The target is the head-to-tail stopper from Microbacteriaceae. Its site combines a largely hydrophobic patch of strands with neighbouring loops and a basic stretch near the N-terminus. Nothing here was measured: structures and outcomes alike are computed predictions.

Target sequence: MRIPARLMPHKRLVSYKPKLGDGTYGPVYGKEVVCARAAIEDTHKLVRSRDGAEVVSSTQVVLDPEHHVPEGSLVTVWRGRPRQRTATLISEGYAEFPQLPAHTFLALE

Starting binder sequence: MSESEKILKAMRENAEMHLRKFIIAYNLARDPPNEGNPDIELFFDVHRILFANTLEDWLDALEEFQ

Predicted structure:
């Protein structure tokens, strides 16, 4: 039996372009990284930006712990689906607890 | 066990794994030393989202194979 496409583990595709810095003509981004696995929640959540301001995030993403996404990176969610959108990263968190697996948490605009 | 039953079992076990982690995070957040700890709250949110997504995947698969 073949697994239907909608049941594939990658139906929630996420990619990001890491912000490398600011250049003469605006932000400079690195190569796009496609995530092997991702979880997505499209809800409004109040989060704290790096400058301490409280900002509303429209989408939160959970990635494997190897991903390191700098502030200001561009993140595309629901890649290849009607809900696809690209948003700027507000904040990155690293969720871990002793003896439990770690995850990278992204709050997007 | 048929191939569809193996797939369903694996998806259910994955959702159950995140449910257990979510419950661990919930109980940690209620423990007085951890109350208000942002690292525990982040861990809670992560596993809540992972559980919700993996549960949805399993339920969708149940509909597909039945």
């Amino acid at each position: 039996m073949r697994i239907p496409a909608r049941l594939m583990p990658h139906k929630r595709l996420v990619s990001y372009k890491p912000k490398l810095g600011d250049g003469t003509y605006g932000p400079v981004y690195g190569k796009e990284v496609v995530c092997a696995r991702a979880a997505i929640e499209d809800t409004h959540k109040l989060v704290r930006s790096r400058d301490g301001a409280e900002v509303v995030s429209s989408t939160q993403v959970v990635l494997d712990p190897e991903h390191h996404v700098p502030e200001g990176s561009l993140v595309t969610v629901w890649r290849g689906r009607p809900r696809q959108r690209t948003a700027t990263l507000i904040s990155e968190g690293y969720a871990e607890f002793p003896q439990l697996p770690a995850h990278t948490f992204l709050a997007l605009e | 066990m048929s191939e569809s039953e193996k797939i369903l079992k694996a998806m259910r076990e994955n959702a159950e794994m995140h449910l257990r982690k979510f419950i661990i995070a919930y109980n940690l957040a209620r423990d007085p030393p951890n109350e208000g700890n942002p690292d525990i709250e982040l861990f809670f949110d992560v596993h809540r989202i992972l559980f919700a997504n993996t549960l949805e995947d399993w339920l969708d698969a149940l509909e597909e194979f039945q």

The binder was a 66-residue miniprotein that engaged the target mainly through its second helix. That helix laid L42, V46, I49 and L50 on the strands, while its N53, E56, D57 and D60 met the target loop carrying K11 and R12. The first helix added contacts with the target's N-terminus and its loop around F97 and L100. Each step was made on the best design so far, initially the starting sequence.

The first step, V46I with H47E, came out far behind in the prediction and gave no reliable pose. Binder V46 had sat among target V62, A95, H103 and F105, while binder H47 only grazed H103. An extra methyl group may have crowded that pocket, though the new negative charge could also have contributed.

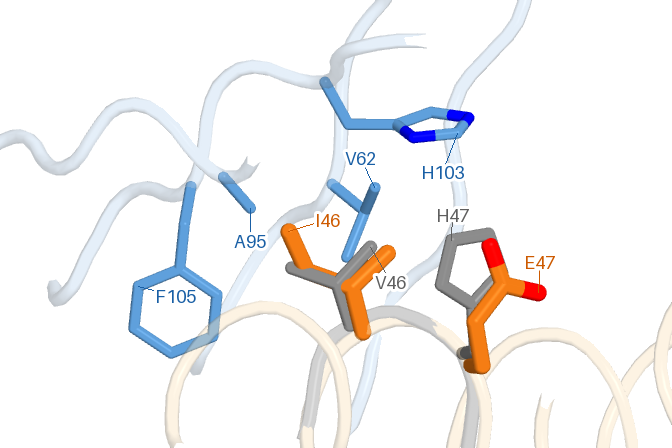
V46I and H47E overlaid on the earlier pose, with old side chains gray, new ones orange and target V62, A95, H103 and F105 blue. The close-ups each come from a single predicted structure, whose polar contacts are dashed; the description keeps to bonds found in a majority of the models.

Next came I49F and L50M, and the prediction put them far behind, with the binder's placement uncertain. Binder I49 had rested against target A39, E41 and V62, and binder L50 against V62 and H103. An aromatic ring and a longer, more flexible chain may have fitted these strands less well than compact, branched residues.

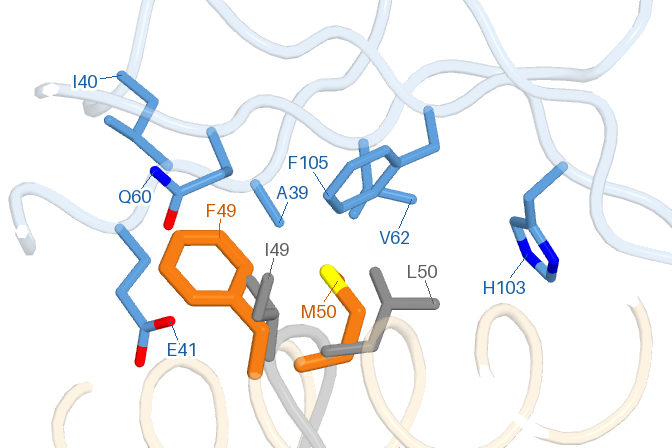
I49F and L50M on the earlier pose, near target A39, E41, V62 and H103.

Pairing R48K with E64R also left the design far behind, without a dependable complex. Binder R48 had formed a salt bridge with target E41, and binder E64 one with target R6 while also touching L7. Lysine kept the charge with less reach, whereas arginine at 64 reversed it and plausibly repelled R6.

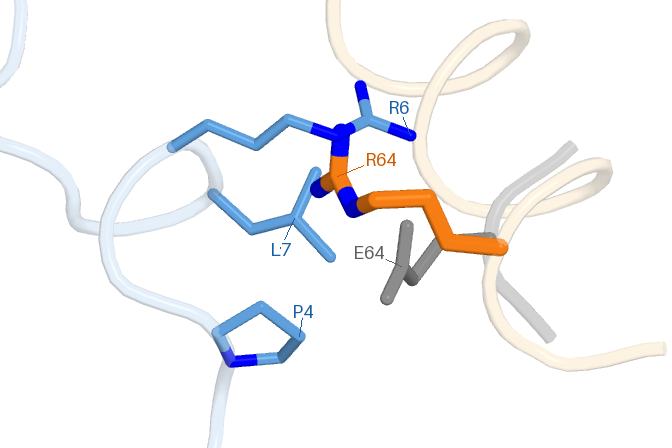
E64R on the earlier pose, beside target P4, R6 and L7.

At the same positions, R48H and E64Q came out far behind, and the pose was unresolved. Both replacements are largely neutral, so charge reversal was not needed for a poor result. Losing the pairings with target E41 and R6 is a reasonable explanation, although their shares could not be separated.

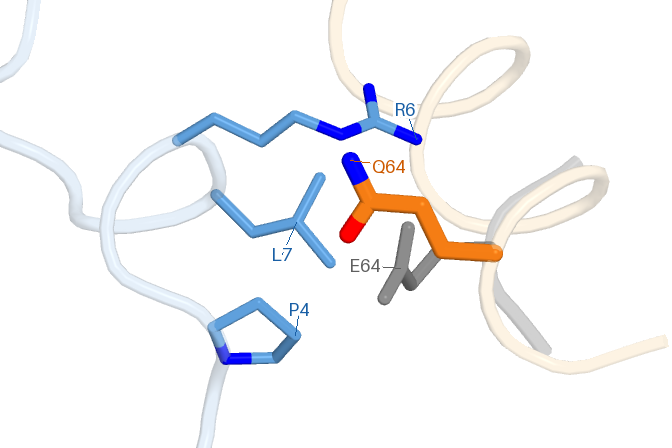
E64Q overlaid on the earlier pose, with target P4, R6 and L7.

The fifth step combined E3I with E64Y and fell far behind in the prediction. Binder E3, on the first helix, had no steady partner at this stage, while tyrosine at 64 took away the charge that had paired with target R6. No trustworthy pose emerged to show where the ring went.

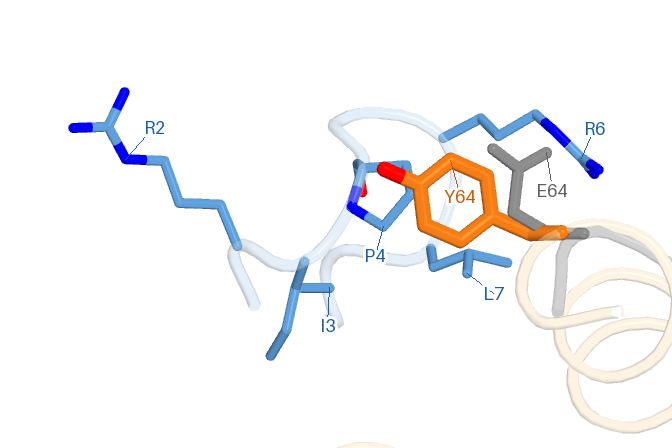
E64Y on the earlier pose, near target I3, P4, R6 and L7.

F44Y and T54A, both in the second helix, came out far ahead and were carried forward in the best design so far. Neither position held a steady target contact before or after, though binder L42 gained packing against target Y94. The contacts do not readily explain so large a gain. Alanine favors helices more than threonine does, and tyrosine tolerates exposure better than phenylalanine, so either might have steadied the binder's own fold.

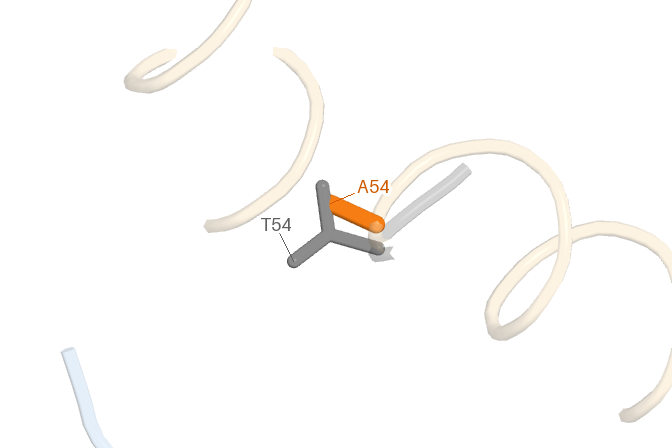
T54A, with no target residue close enough to be drawn.

On that new background, L28A with L50I came out about level and was not kept. Alanine on the first helix still reached target F97, which binder I24 now touched as well, and isoleucine at 50 retained the contacts with target V62 and H103. Both positions seemed to allow some latitude while the hydrophobic packing survived.

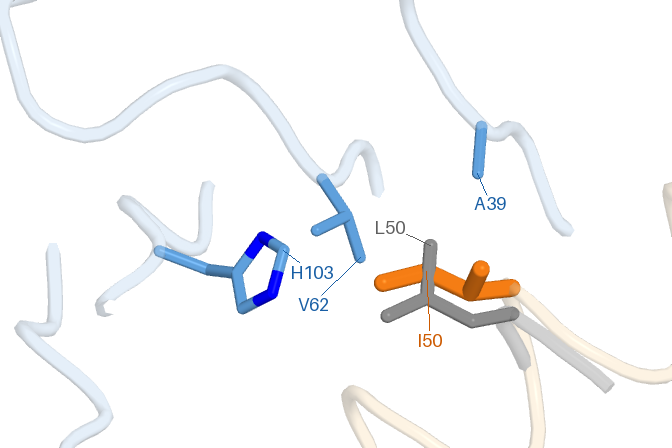
L50I beside target A39, V62 and H103.

The eighth step introduced V46W and D57Q, which finished far behind and could not be placed reliably. Tryptophan was probably too large for the space valine had occupied among target V62, A95, H103 and F105. Binder D57 had also lain against target M8 and formed salt bridges with K11 and R12, which a neutral glutamine cannot reproduce.

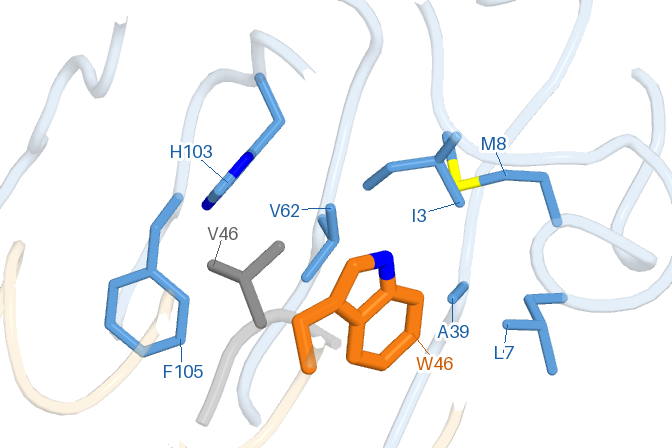
V46W among target L7, M8, V62, H103 and F105.

With D45E and L59F, the prediction was essentially unchanged, and neither edit was retained. Binder D45 had paired with target K45, whereas the longer glutamate sat near the like charge of target E41. Binder position 59 made no steady contact either way. A salt bridge from binder E64 to target R6, absent in the best design so far, reappeared and may have offset the less favorable charge arrangement.

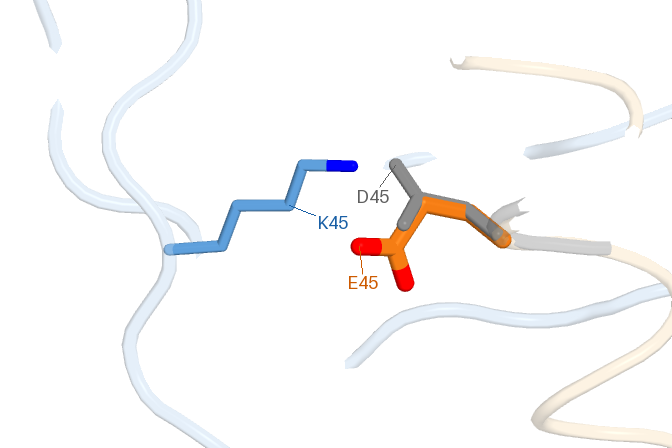
D45E next to target K45.

N14Y together with H47R came out far behind, leaving no clear docking arrangement. Binder N14, on the first helix, had rested on target I3, and binder H47 had only brushed target H103. Both replacements were larger and may have been hard to accommodate, but those light contacts say little about the cause.

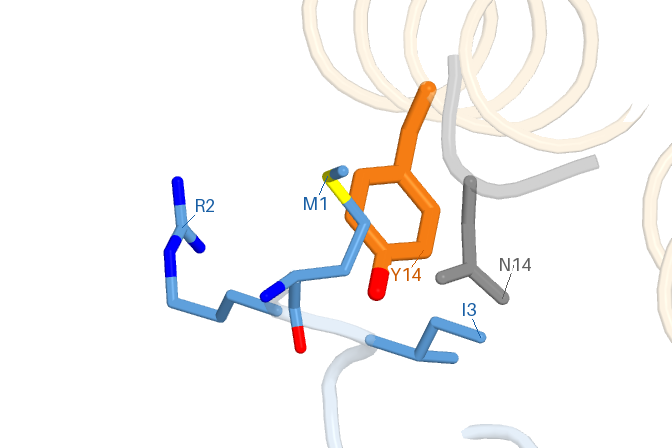
N14Y on the earlier pose, beside target M1, R2 and I3.

Step eleven, N53Q with D57E, lengthened each side chain by a methylene and landed far behind. Binder N53 had hydrogen-bonded to target R12 and the backbone of target I40. In a shifted pose, glutamine bonded instead to target H10 and the A38 backbone, while glutamate at 57 hardly reached H10. The salt bridges from binder positions 56, 57 and 60 to target K11 and R12 were lost, suggesting that this network depended on side-chain length as well as chemistry.

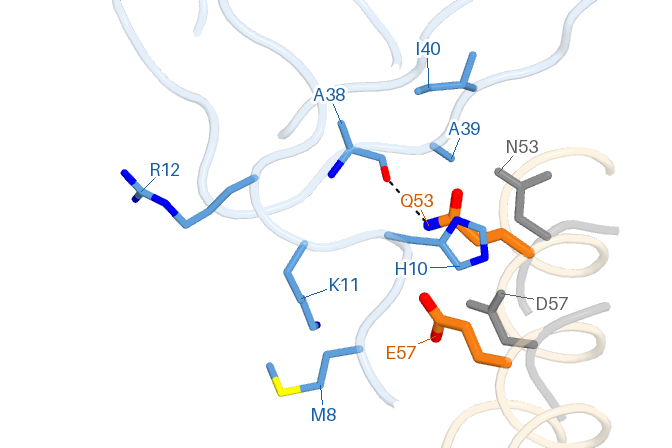
N53Q and D57E with target H10, K11, R12, A38 and I40.

The prediction placed L28Y and I49H far behind, with no convincing pose. Binder L28 had leaned on target F97, and binder I49 had covered target A39, E41 and V62. A polar imidazole was probably a poor substitute for isoleucine on the strands, though tyrosine's bulk by the loop may also have mattered.

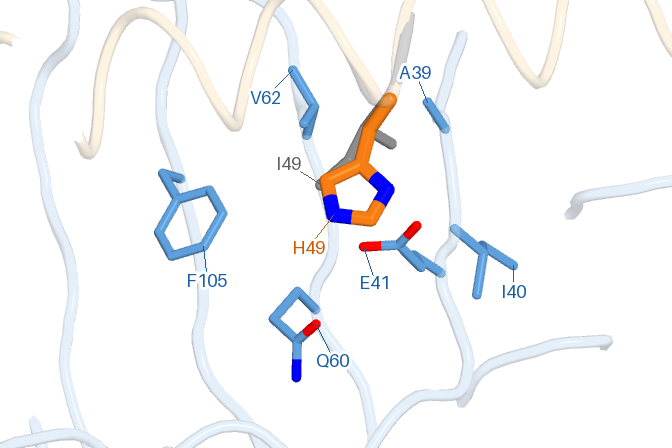
I49H overlaid on the earlier pose, near target A39, E41 and V62.

L28E and N53Y followed, and came out far behind without a settled complex. The first edit put a charge where leucine had met the ring of target F97. The second replaced the small amide that had bonded to target R12 and the I40 backbone with a ring unlikely to fit the same geometry.

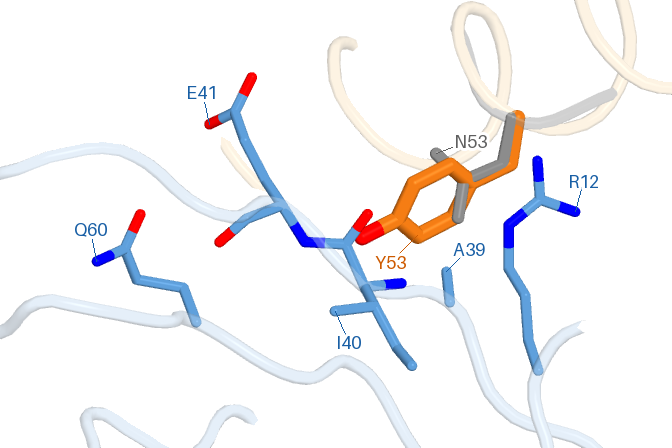
N53Y on the earlier pose, beside target R12, A39 and I40.

In step fourteen, L42K with H47Q dropped far behind, and the binder's position became uncertain. Binder L42 had spread across target G93, Y94, A95 and F105, an uncharged surface likely to suit lysine poorly. Binder H47 had been only marginally in contact, but its replacement cannot be excluded as a cause.

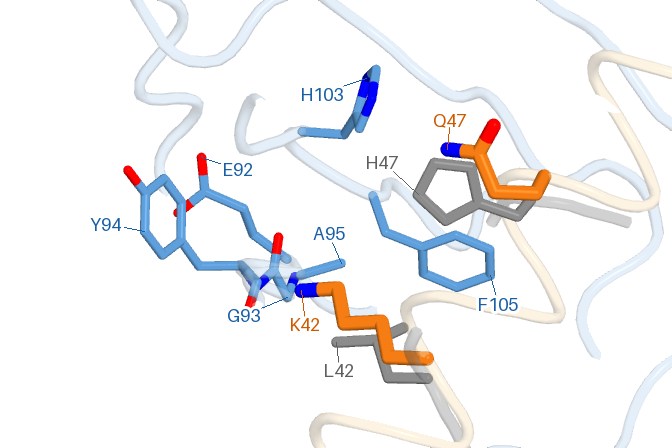
L42K and H47Q on the earlier pose, with target G93, Y94, A95, H103 and F105.

For L50A with E56Y, the result was again far behind, with no reliable placement. Alanine removed most of the side chain that had covered target V62 and H103, bulk that isoleucine had preserved earlier. Tyrosine removed the charge that had paired with target R12. Either loss could have weakened predicted binding.

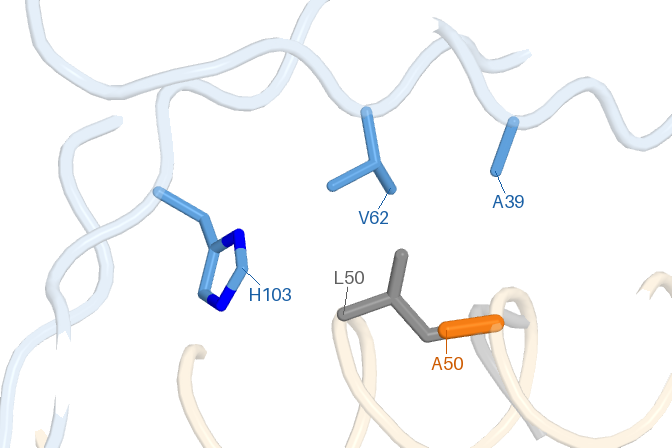
L50A overlaid on the earlier pose, near target A39, V62 and H103.

V46L and D57V came out far behind in the prediction and yielded no credible pose. Leucine changed both size and branching in the pocket by target V62 and F105. Valine at 57 offered the basic target residues K11 and R12 a hydrophobic group in place of a complementary charge.

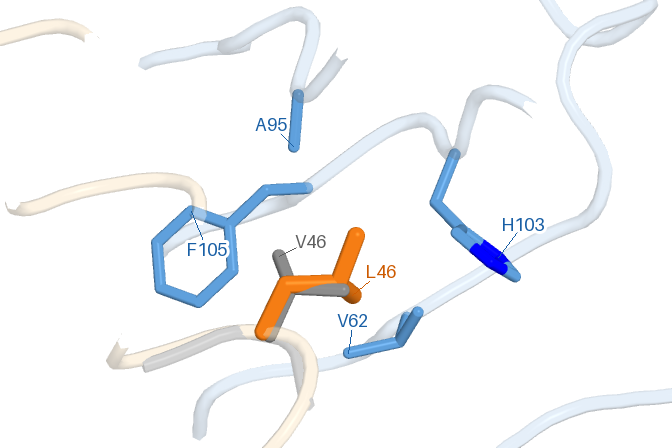
V46L on the earlier pose, among target V62, A95, H103 and F105.

Combining K21Y with N53Q put the design far behind. Binder K21 had only skimmed target P101, and tyrosine packed against both L100 and P101, but the pose shifted. Glutamine at 53 kept the bond to the target I40 backbone while losing R12 and A39. Also gone were binder I49's contact with A39 and the salt bridges from binder E56 to R12 and D57 to K11. Both variants containing N53Q thus disturbed this region, which implicates the edit without isolating it.

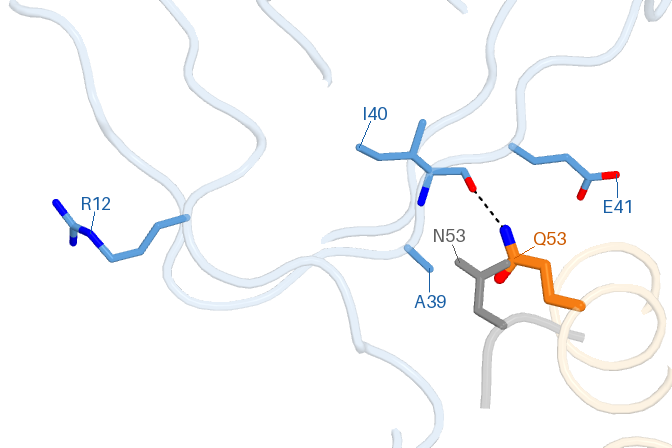
N53Q beside target R12, A39, I40 and E41.

Step eighteen paired E3T with V46L and came out far behind. In the best design so far, binder E3 had formed a salt bridge with target R6, which threonine lost. Leucine at 46 still met target V62, H103 and F105 but no longer A95. Binder L42 lost target Y94, although binder K21 settled against target P101. Leucine may have seated the helix less well, but the missing salt bridge was another candidate.

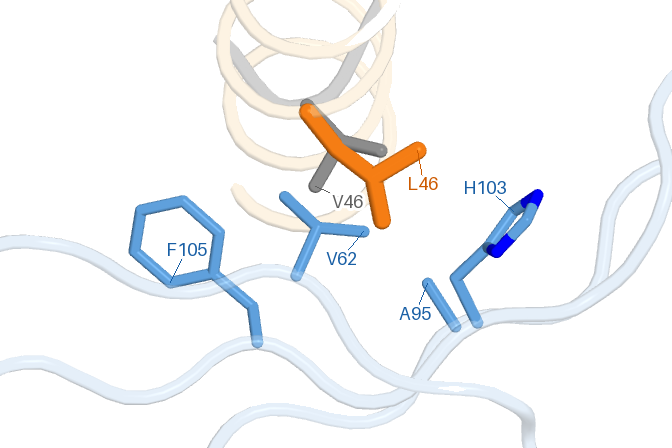
V46L with target V62, A95, H103 and F105.

K21R and F43L came out ahead in the prediction and were kept. Arginine lay against target L100 and P101, where lysine had scarcely reached P101. Leucine at 43 preserved phenylalanine's contacts with target F97 and L100 and added A95. Elsewhere, binder I7 met target I3, binder H47 met target L100, and binder E64 regained its salt bridge with target R6. A longer chain at 21 and a smaller one at 43 may have let both helices fit the loop more closely, though the credit belongs to the pair.

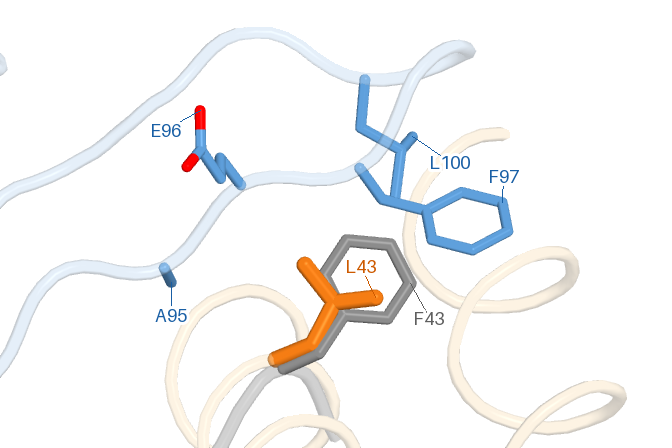
F43L beside target A95, E96, F97 and L100.

That variant was the best overall, carrying K21R, F43L, F44Y and T54A. It finished far ahead of the start, with a confidently predicted interface.

Final binder sequence: MSESEKILKAMRENAEMHLRRFIIAYNLARDPPNEGNPDIELLYDVHRILFANALEDWLDALEEFQ

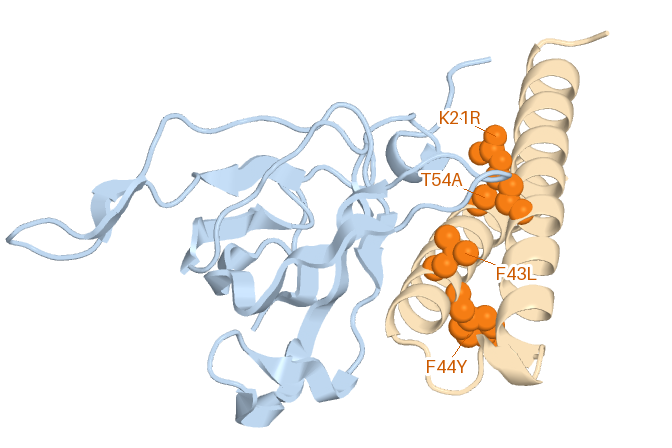
The whole final complex, with the target pale blue, the binder pale orange and side chains that differ from the start as orange spheres.

For this target, the predictions favored a helix presenting aliphatic side chains to the strands: leucine at binder position 42, valine at 46, isoleucine at 49, and leucine or isoleucine at 50. Beside that core, binder R21, I24, L28, L43 and H47 covered the target loop from F97 to P101. Binder Y44 and A54 were favored together despite making no steady contact.

Around the core, the predictions favored asparagine at binder position 53, bonding to target R12 and the I40 backbone, and acidic binder residues E56, D57 and D60 facing target K11 and R12. Binder D45, R48 and E64 completed the charge matching with target K45, E41 and R6, respectively.

Because every edit came with a partner, the things to avoid remain inferences. The predictions went against variants that enlarged binder position 46, put a ring at 49 or a charge at 42, cut 50 down to alanine, enlarged 53, or removed the acid at 56, 57 or 64. Even conservative replacements at 46 and 53 appeared only in variants that fell far behind, so side-chain size and shape there deserve as much care as chemical class.